Mutating a minibinder against Rhizobium RepC

A phenylalanine on one helix of RepC, the replication initiation protein of Rhizobium, offered an aromatic surface to an 88-residue minibinder. All structures and binding outcomes described here came from computation, and none from experiment.

Target, possibly a single domain: SLNAGDLGTACPDAMEFIGDVRSDRDLIMGVSRMRGAFGVSASGWEEATREIGALCASATLVYVVQMQTRPAPGSDPIKNAGGYFRAMVRLIKAGQVDLPREIFKMKTVHL

Starting binder: NEEVLKATNRLRNRALQVLASGRAFRSFLFLLGEIDDLVLVYGDIRKARRVISEAEPYAKEFTKKLKPEDRKAVLEDFEKVREALERA

Predicted structure:
């Protein structure tokens, strides 16, 4: 399950960039406001929210930014967050990435 | 303008990698995104130049807490964005 609480634990660095988030609505609004700062165009954001929904798109971008900022052990650094974000959205839509599972893994990295 | 967008992308990636925090850092990132939109969507280079000037005090503020090499790298990449905007 995707929610702001789990993201705060799994992606503390990315959530700090967004600011205070007290609900899933705050998360969506905060990520949408900051998407340009993370290298995601307005059209790319609109497509992502249409394809996988606003909450999932928000969580995806938070995850990508967290991985770019402080990668999980054994991961390659992300050099282009916008491009990686679009690739992740496609994989999530195709059922090739289970985002809740990936976020759960990140929670155990930061405990 | 590809040169500007490449420069802002490099600066963004470096800024995210140095694990900065706080209000100055968030304001800096927001303004950097505004520059990308102004250049890519609106073609408004003059306003983008004003926005990079508005971002400078935030860049200087958030980098004060960084290791000297990180501060230097961020500020160097910041200047490359300014220079690219001047050439645009």
């Amino acid at each position: 399950s995707l929610n702001a609480g789990d993201l705060g634990t799994a992606c503390p660095d990315a959530m700090e960039f967004i600011g205070d988030v007290r609900s899933d609505r705050d998360l969506i609004m905060g990520v949408s406001r900051m998407r340009g700062a993370f290298g995601v165009s307005a059209s790319g954001w609109e497509e992502a929210t249409r394809e996988i929904g606003a909450l999932c798109a928000s969580a995806t971008l938070v995850y990508v930014v967290q991985m770019q900022t402080r990668p999980a052990p054994g991961s390659d650094p992300i050099k282009n967050a916008g491009g990686y974000f679009r690739a992740m959205v496609r994989l999530i839509k195709a059922g090739q990435v289970d985002l809740p599972r990936e976020i759960f893994k990140m929670k155990t990295v930061h405990l | 303008n590809e040169e500007v967008l490449k420069a802002t992308n490099r600066l963004r990636n470096r800024a995210l990698q140095v694990l900065a925090s706080g209000r100055a850092f968030r304001s800096f990132l927001f303004l950097l995104g505004e520059i990308d939109d102004l250049v890519l969507v609106y073609g408004d280079i003059r306003k983008a130049r004003r926005v990079i000037s508005e971002a400078e005090p935030y860049a200087k503020e958030f980098t004060k807490k960084l290791k000297p090499e990180d501060r230097k790298a961020v500020l160097e990449d910041f200047e490359k964005v300014r220079e690219a905007l001047e050439r645009a």

Besides that phenylalanine, F17, the target site included the stretches from M34 to S41, Q68 to R70 and I78 to A81. Each design was made from, and compared with, the best one so far, called the incumbent. All mutations were in the binder, and residues of RepC are marked "target".

Design 1. R12->Q was paired with L29->F. R12, on helix 1, had hydrogen-bonded to the target A37 backbone and lain against target F38 and G39; L29, on helix 2, had grazed target M34 and A37. Predicted affinity decreased. No reliable binding mode emerged, and either mutation could have been responsible.

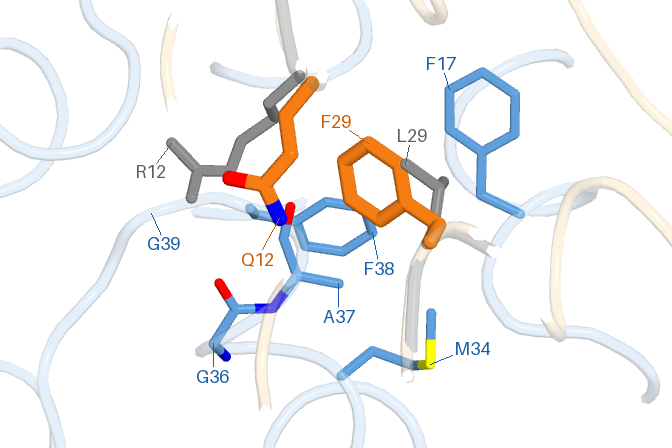
R12->Q and L29->F overlaid on the incumbent's pose near target M34 and A37 to G39, with old side chains gray, new ones orange and target residues blue. Dashes in these pictures mark polar contacts in a single prediction; only those that persist from model to model count as bonds in the text.

Design 2. N13->E and D37->W replaced helix 1's hydrogen bonds to target Q68 and the target K79 backbone, and helix 2's salt bridge to target R35. Computed binding went down. The placement was uncertain, although tryptophan clearly could not supply aspartate's charge.

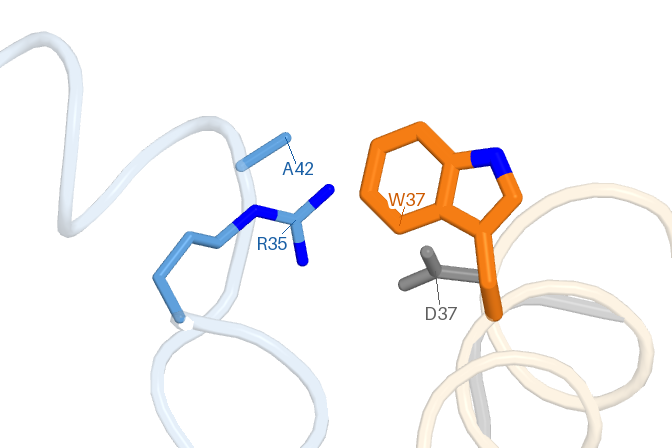
D37->W overlaid on the incumbent's pose near target R35 and A42.

Design 3. N9->M, on helix 1, came with L29->K. N9 had brushed target K79 and N80, and L29 target M34 and A37. The pair was inferior by the score and could not be placed reliably. A charge beside nonpolar residues may have been costly.

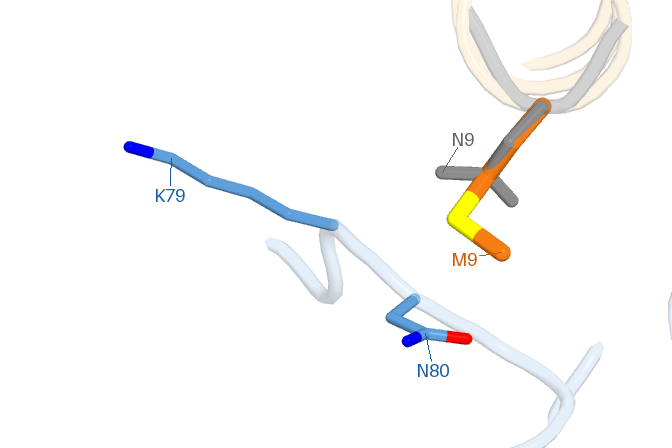
N9->M overlaid on the incumbent's pose near target K79 and N80.

Design 4. R12->Q was tested alone, at the contact with target A37, F38 and G39. It came out behind in the prediction, without a dependable pose. Arginine's reach probably mattered, letting it lie along the surface while donating a hydrogen bond.

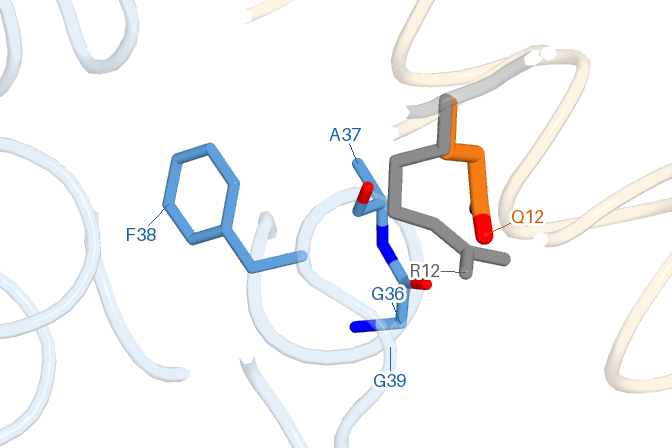
R12->Q overlaid on the incumbent's pose near target G36 to G39.

Design 5. L19->V shortened a loop residue resting on target D13 and T69, while D37->N neutralized the partner of target R35. Predicted affinity decreased. With no trustworthy pose, lost packing and lost charge were both plausible causes.

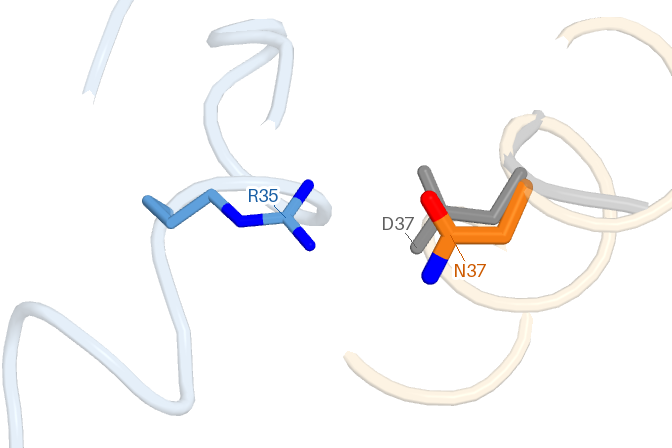
D37->N overlaid on the incumbent's pose near target R35.

Design 6. Q17->N shortened a helix 1 residue that had hydrogen-bonded to the target Q68 backbone. Computed binding went up sharply, and this became the incumbent. N17 bonded to target Q68 itself, while binder N13 gained packing against target K79 and N80 and a bond to the target A81 backbone. The shorter amide apparently let the helix settle more snugly.

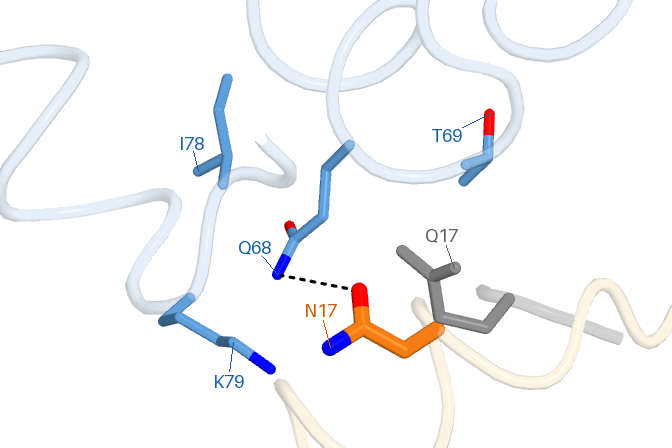
Q17->N near target Q68, T69, I78 and K79.

Design 7. R26->K altered a helix 2 residue that had leaned on target F17 and hydrogen-bonded to its backbone. The design was inferior by the score. K26 touched target E16 and F17, but its backbone bond moved to target E16, possibly a less favorable arrangement.

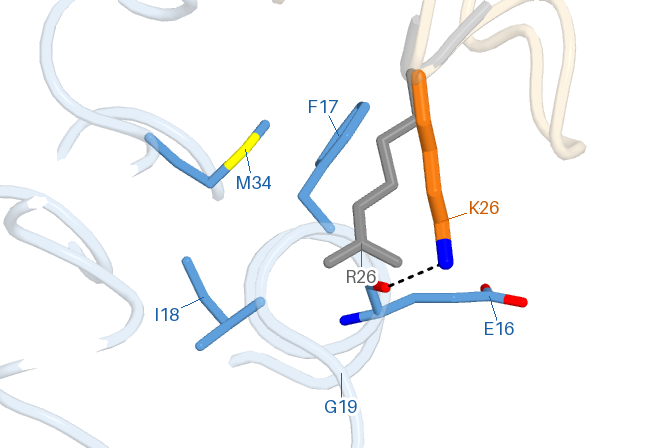
R26->K near target E16, F17 and M34.

Design 8. L19->H was combined with G33->P. L19 now rested on target T69 and R70, and G33, on helix 2, skimmed target G36 and A37. Predicted affinity decreased steeply. The binding mode was unresolved; proline may have distorted the helix, or histidine may have packed poorly.

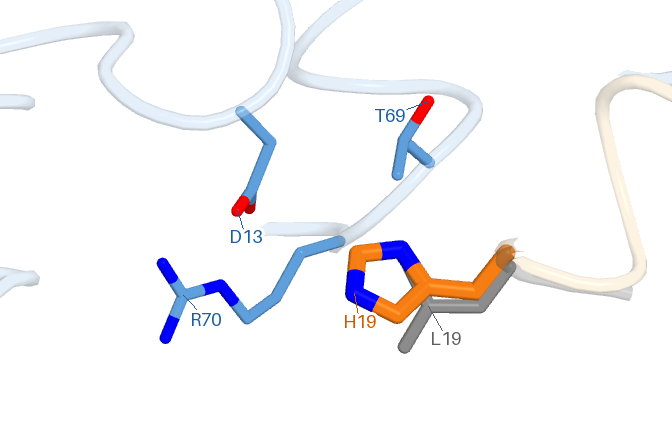
L19->H near target D13, T69 and R70.

Design 9. N13->D and L19->A changed the asparagine contacting target Q68 and K79 to A81, and the leucine against target T69 and R70. The design came out far behind in the prediction. D13 held target Q68 and K79 but traded the target A81 backbone bond for one to target N80. A19 hardly reached target T69, which binder L16 also lost, while binder D37 gained a bond to the target A42 backbone. Thinner packing probably contributed, as might aspartate's lack of a side-chain donor.

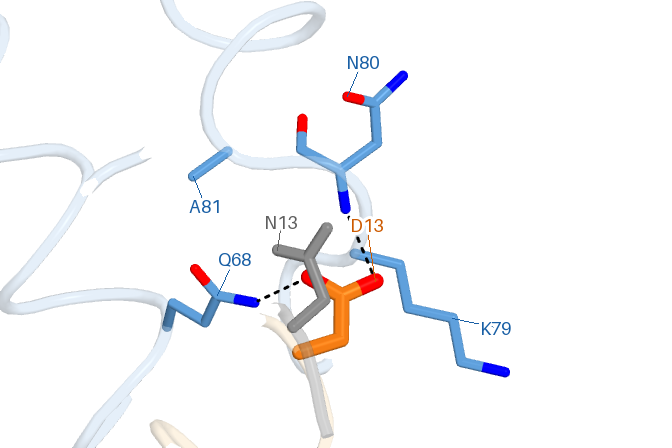
N13->D near target Q68 and K79 to A81.

Design 10. L16->Y enlarged a helix 1 residue lying against target Q68 and T69, and D37->P replaced the partner of target R35. Computed binding went down heavily. No convincing pose remained, and crowding, lost charge or a bent helix could each explain that.

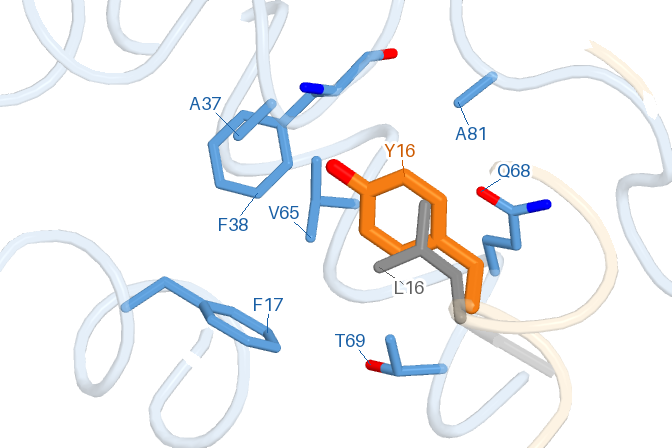
L16->Y overlaid on the incumbent's pose near target F17, Q68 and T69.

Design 11. R12->N and N13->L changed neighbors that had bonded to target A37, and to target Q68 and A81, respectively. The pair was far inferior by the score, with no settled placement. Asparagine presumably lacked arginine's reach, and leucine's side chain could not hydrogen-bond.

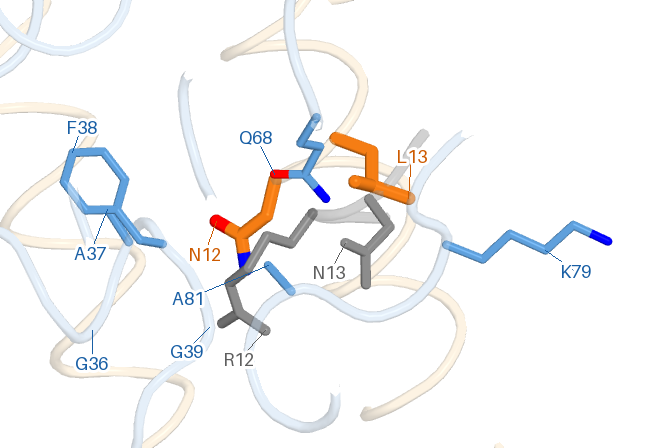
R12->N and N13->L near target A37, F38, Q68 and A81.

Design 12. R12->Y and L29->F put rings where arginine had met target A37 to G39 and leucine now met target F17 and A37. Predicted affinity decreased greatly. The pose was unreliable, perhaps because rigid rings fitted badly where slimmer chains had lain.

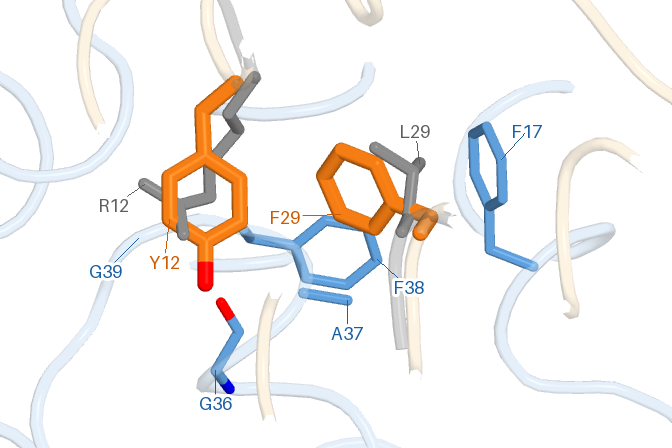
R12->Y and L29->F overlaid on the incumbent's pose near target F17 and A37 to G39.

Design 13. L16->A trimmed the leucine against target Q68 and T69, while A20->N enlarged a loop residue just touching target F17. This came out well behind in the prediction and lacked a credible pose. Lost leucine packing was a possible cause, though it was not isolated.

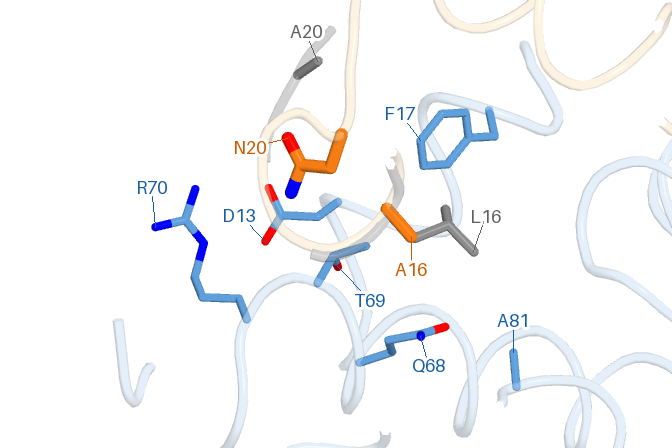
L16->A and A20->N overlaid on the incumbent's pose near target F17, Q68 and T69.

Design 14. F30->M and L31->H lay side by side on helix 2. F30 had grazed target R33, M34 and A37; L31 had no lasting contact. Predicted affinity increased, and both mutations joined the incumbent. M30 nestled against target M34, H31 stayed clear of the target, and binder L16 lost target T69. Flexible methionine may have fitted better than a ring, but credit could not be divided.

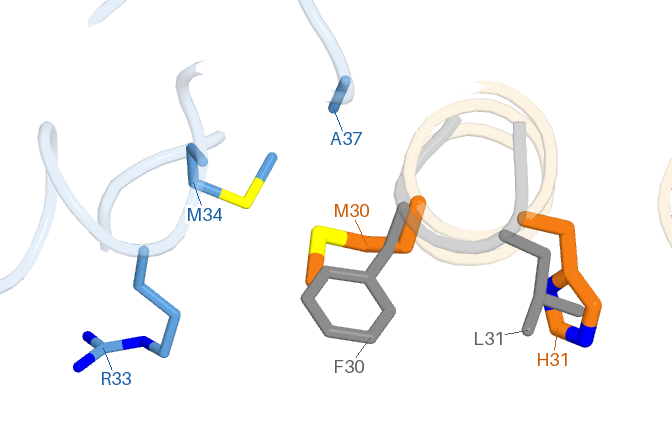
F30->M and L31->H near target R33, M34 and A37.

Design 15. L40->P changed a helix 2 residue with only a glancing contact to target S41. Computed binding went down markedly. No firm pose was found, and since so little contact was at stake, disruption of the helix seemed the likelier reason.

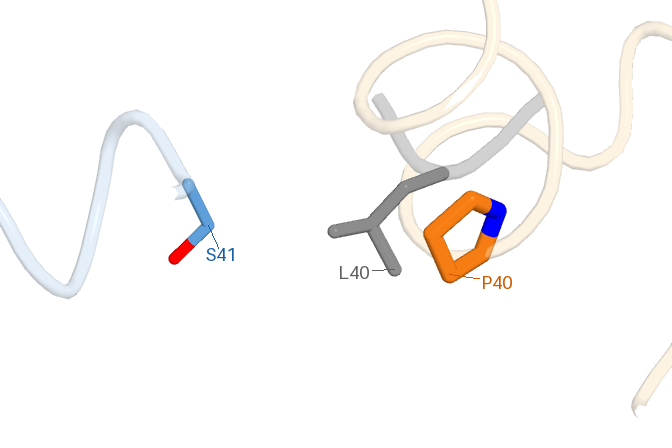
L40->P near target S41.

Design 16. L29->I moved the branch point of a side chain then resting on target A37. The design was far inferior by the score. I29 touched target F17 and A37, and binder N13 gained a bond to the target K79 backbone. However, binder N17 lost its bond to target Q68, and binder R26 lost its bond to target F17 while moving away from target R33. Branching near the backbone may have nudged the helices out of position.

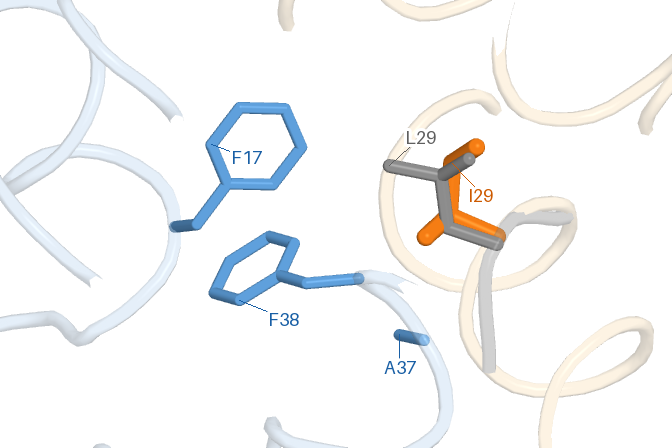
L29->I near target F17, A37 and F38.

Design 17. R26->K was tried with V74->I, on helix 4 and without steady target contact. R26 had bonded to the target F17 backbone, touched target F17 and M34, and sat near the like-charged target R33. The pair came out ahead in the prediction and became the incumbent. K26 kept the bond and packing without the close approach to target R33, while I74 made no lasting contact. Reduced repulsion may have helped, but lysine alone had fallen behind in design 7, so the new background or I74 could have mattered.

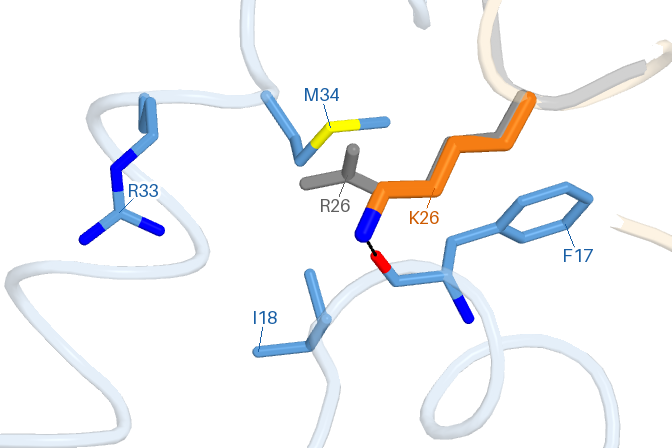
R26->K near target F17, R33 and M34.

Design 18. N13->Q lengthened the residue bonded to target Q68 and A81, and K26->I replaced the lysine on target F17 and M34. Predicted affinity decreased substantially. The binder adopted a different pose, with Q13 making no steady contact and I26 lying against target F17, F38, V65, Q68 and T69. Nonpolar packing apparently failed to repay the lost hydrogen bonds.

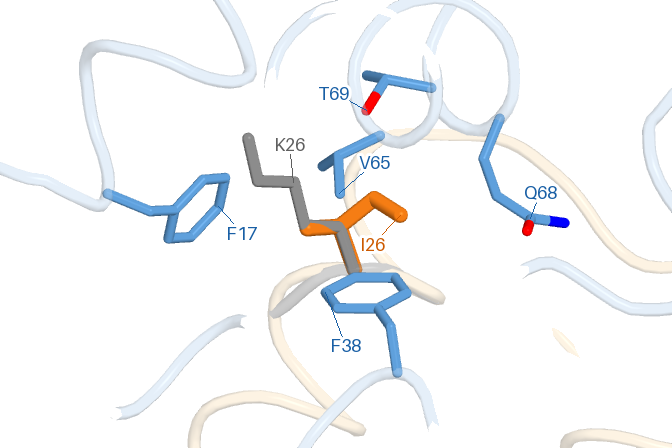
K26->I near target F17, F38, V65, Q68 and T69, with the incumbent overlaid on the variant's pose.

Design 17 was the best overall, carrying Q17->N, R26->K, F30->M, L31->H and V74->I. Its predicted binding was far better than the start's, and its interface was modelled with confidence.

Final binder: NEEVLKATNRLRNRALNVLASGRAFKSFLMHLGEIDDLVLVYGDIRKARRVISEAEPYAKEFTKKLKPEDRKAILEDFEKVREALERA

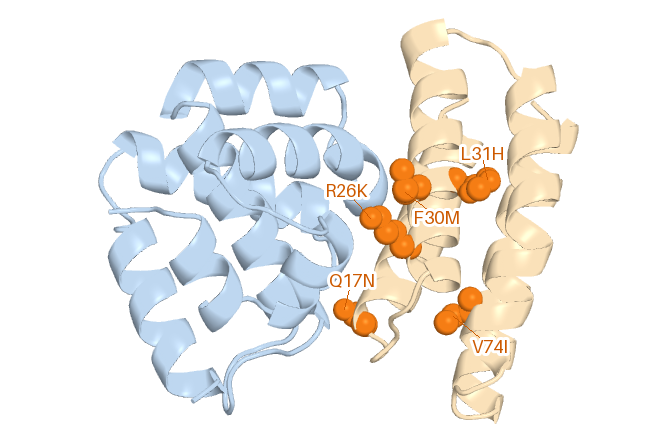
The final complex, with the target pale blue, the binder pale orange and the mutated side chains as orange spheres.

On helix 1, the predictions favored a long arginine at binder position 12 for the target A37 backbone, and short, neutral amides at 13 and 17 for target Q68 and the K79 to A81 stretch, where binder N9 also bonded to target N80. Leucines at binder positions 16 and 19 covered target Q68 and T69. On helix 2, binder F25, K26 and L29 gathered around target F17, with lysine also bonding to its backbone. Flexible M30 met target M34, and acidic D37 paired with target R35. Several of these preferences rested only on paired mutations, and F25 was never varied.

The predictions argued against shortening R12, replacing L29 even with its isomer, putting proline in helix 2, or giving up the hydrogen bonds at positions 13 and 26 for nonpolar contact.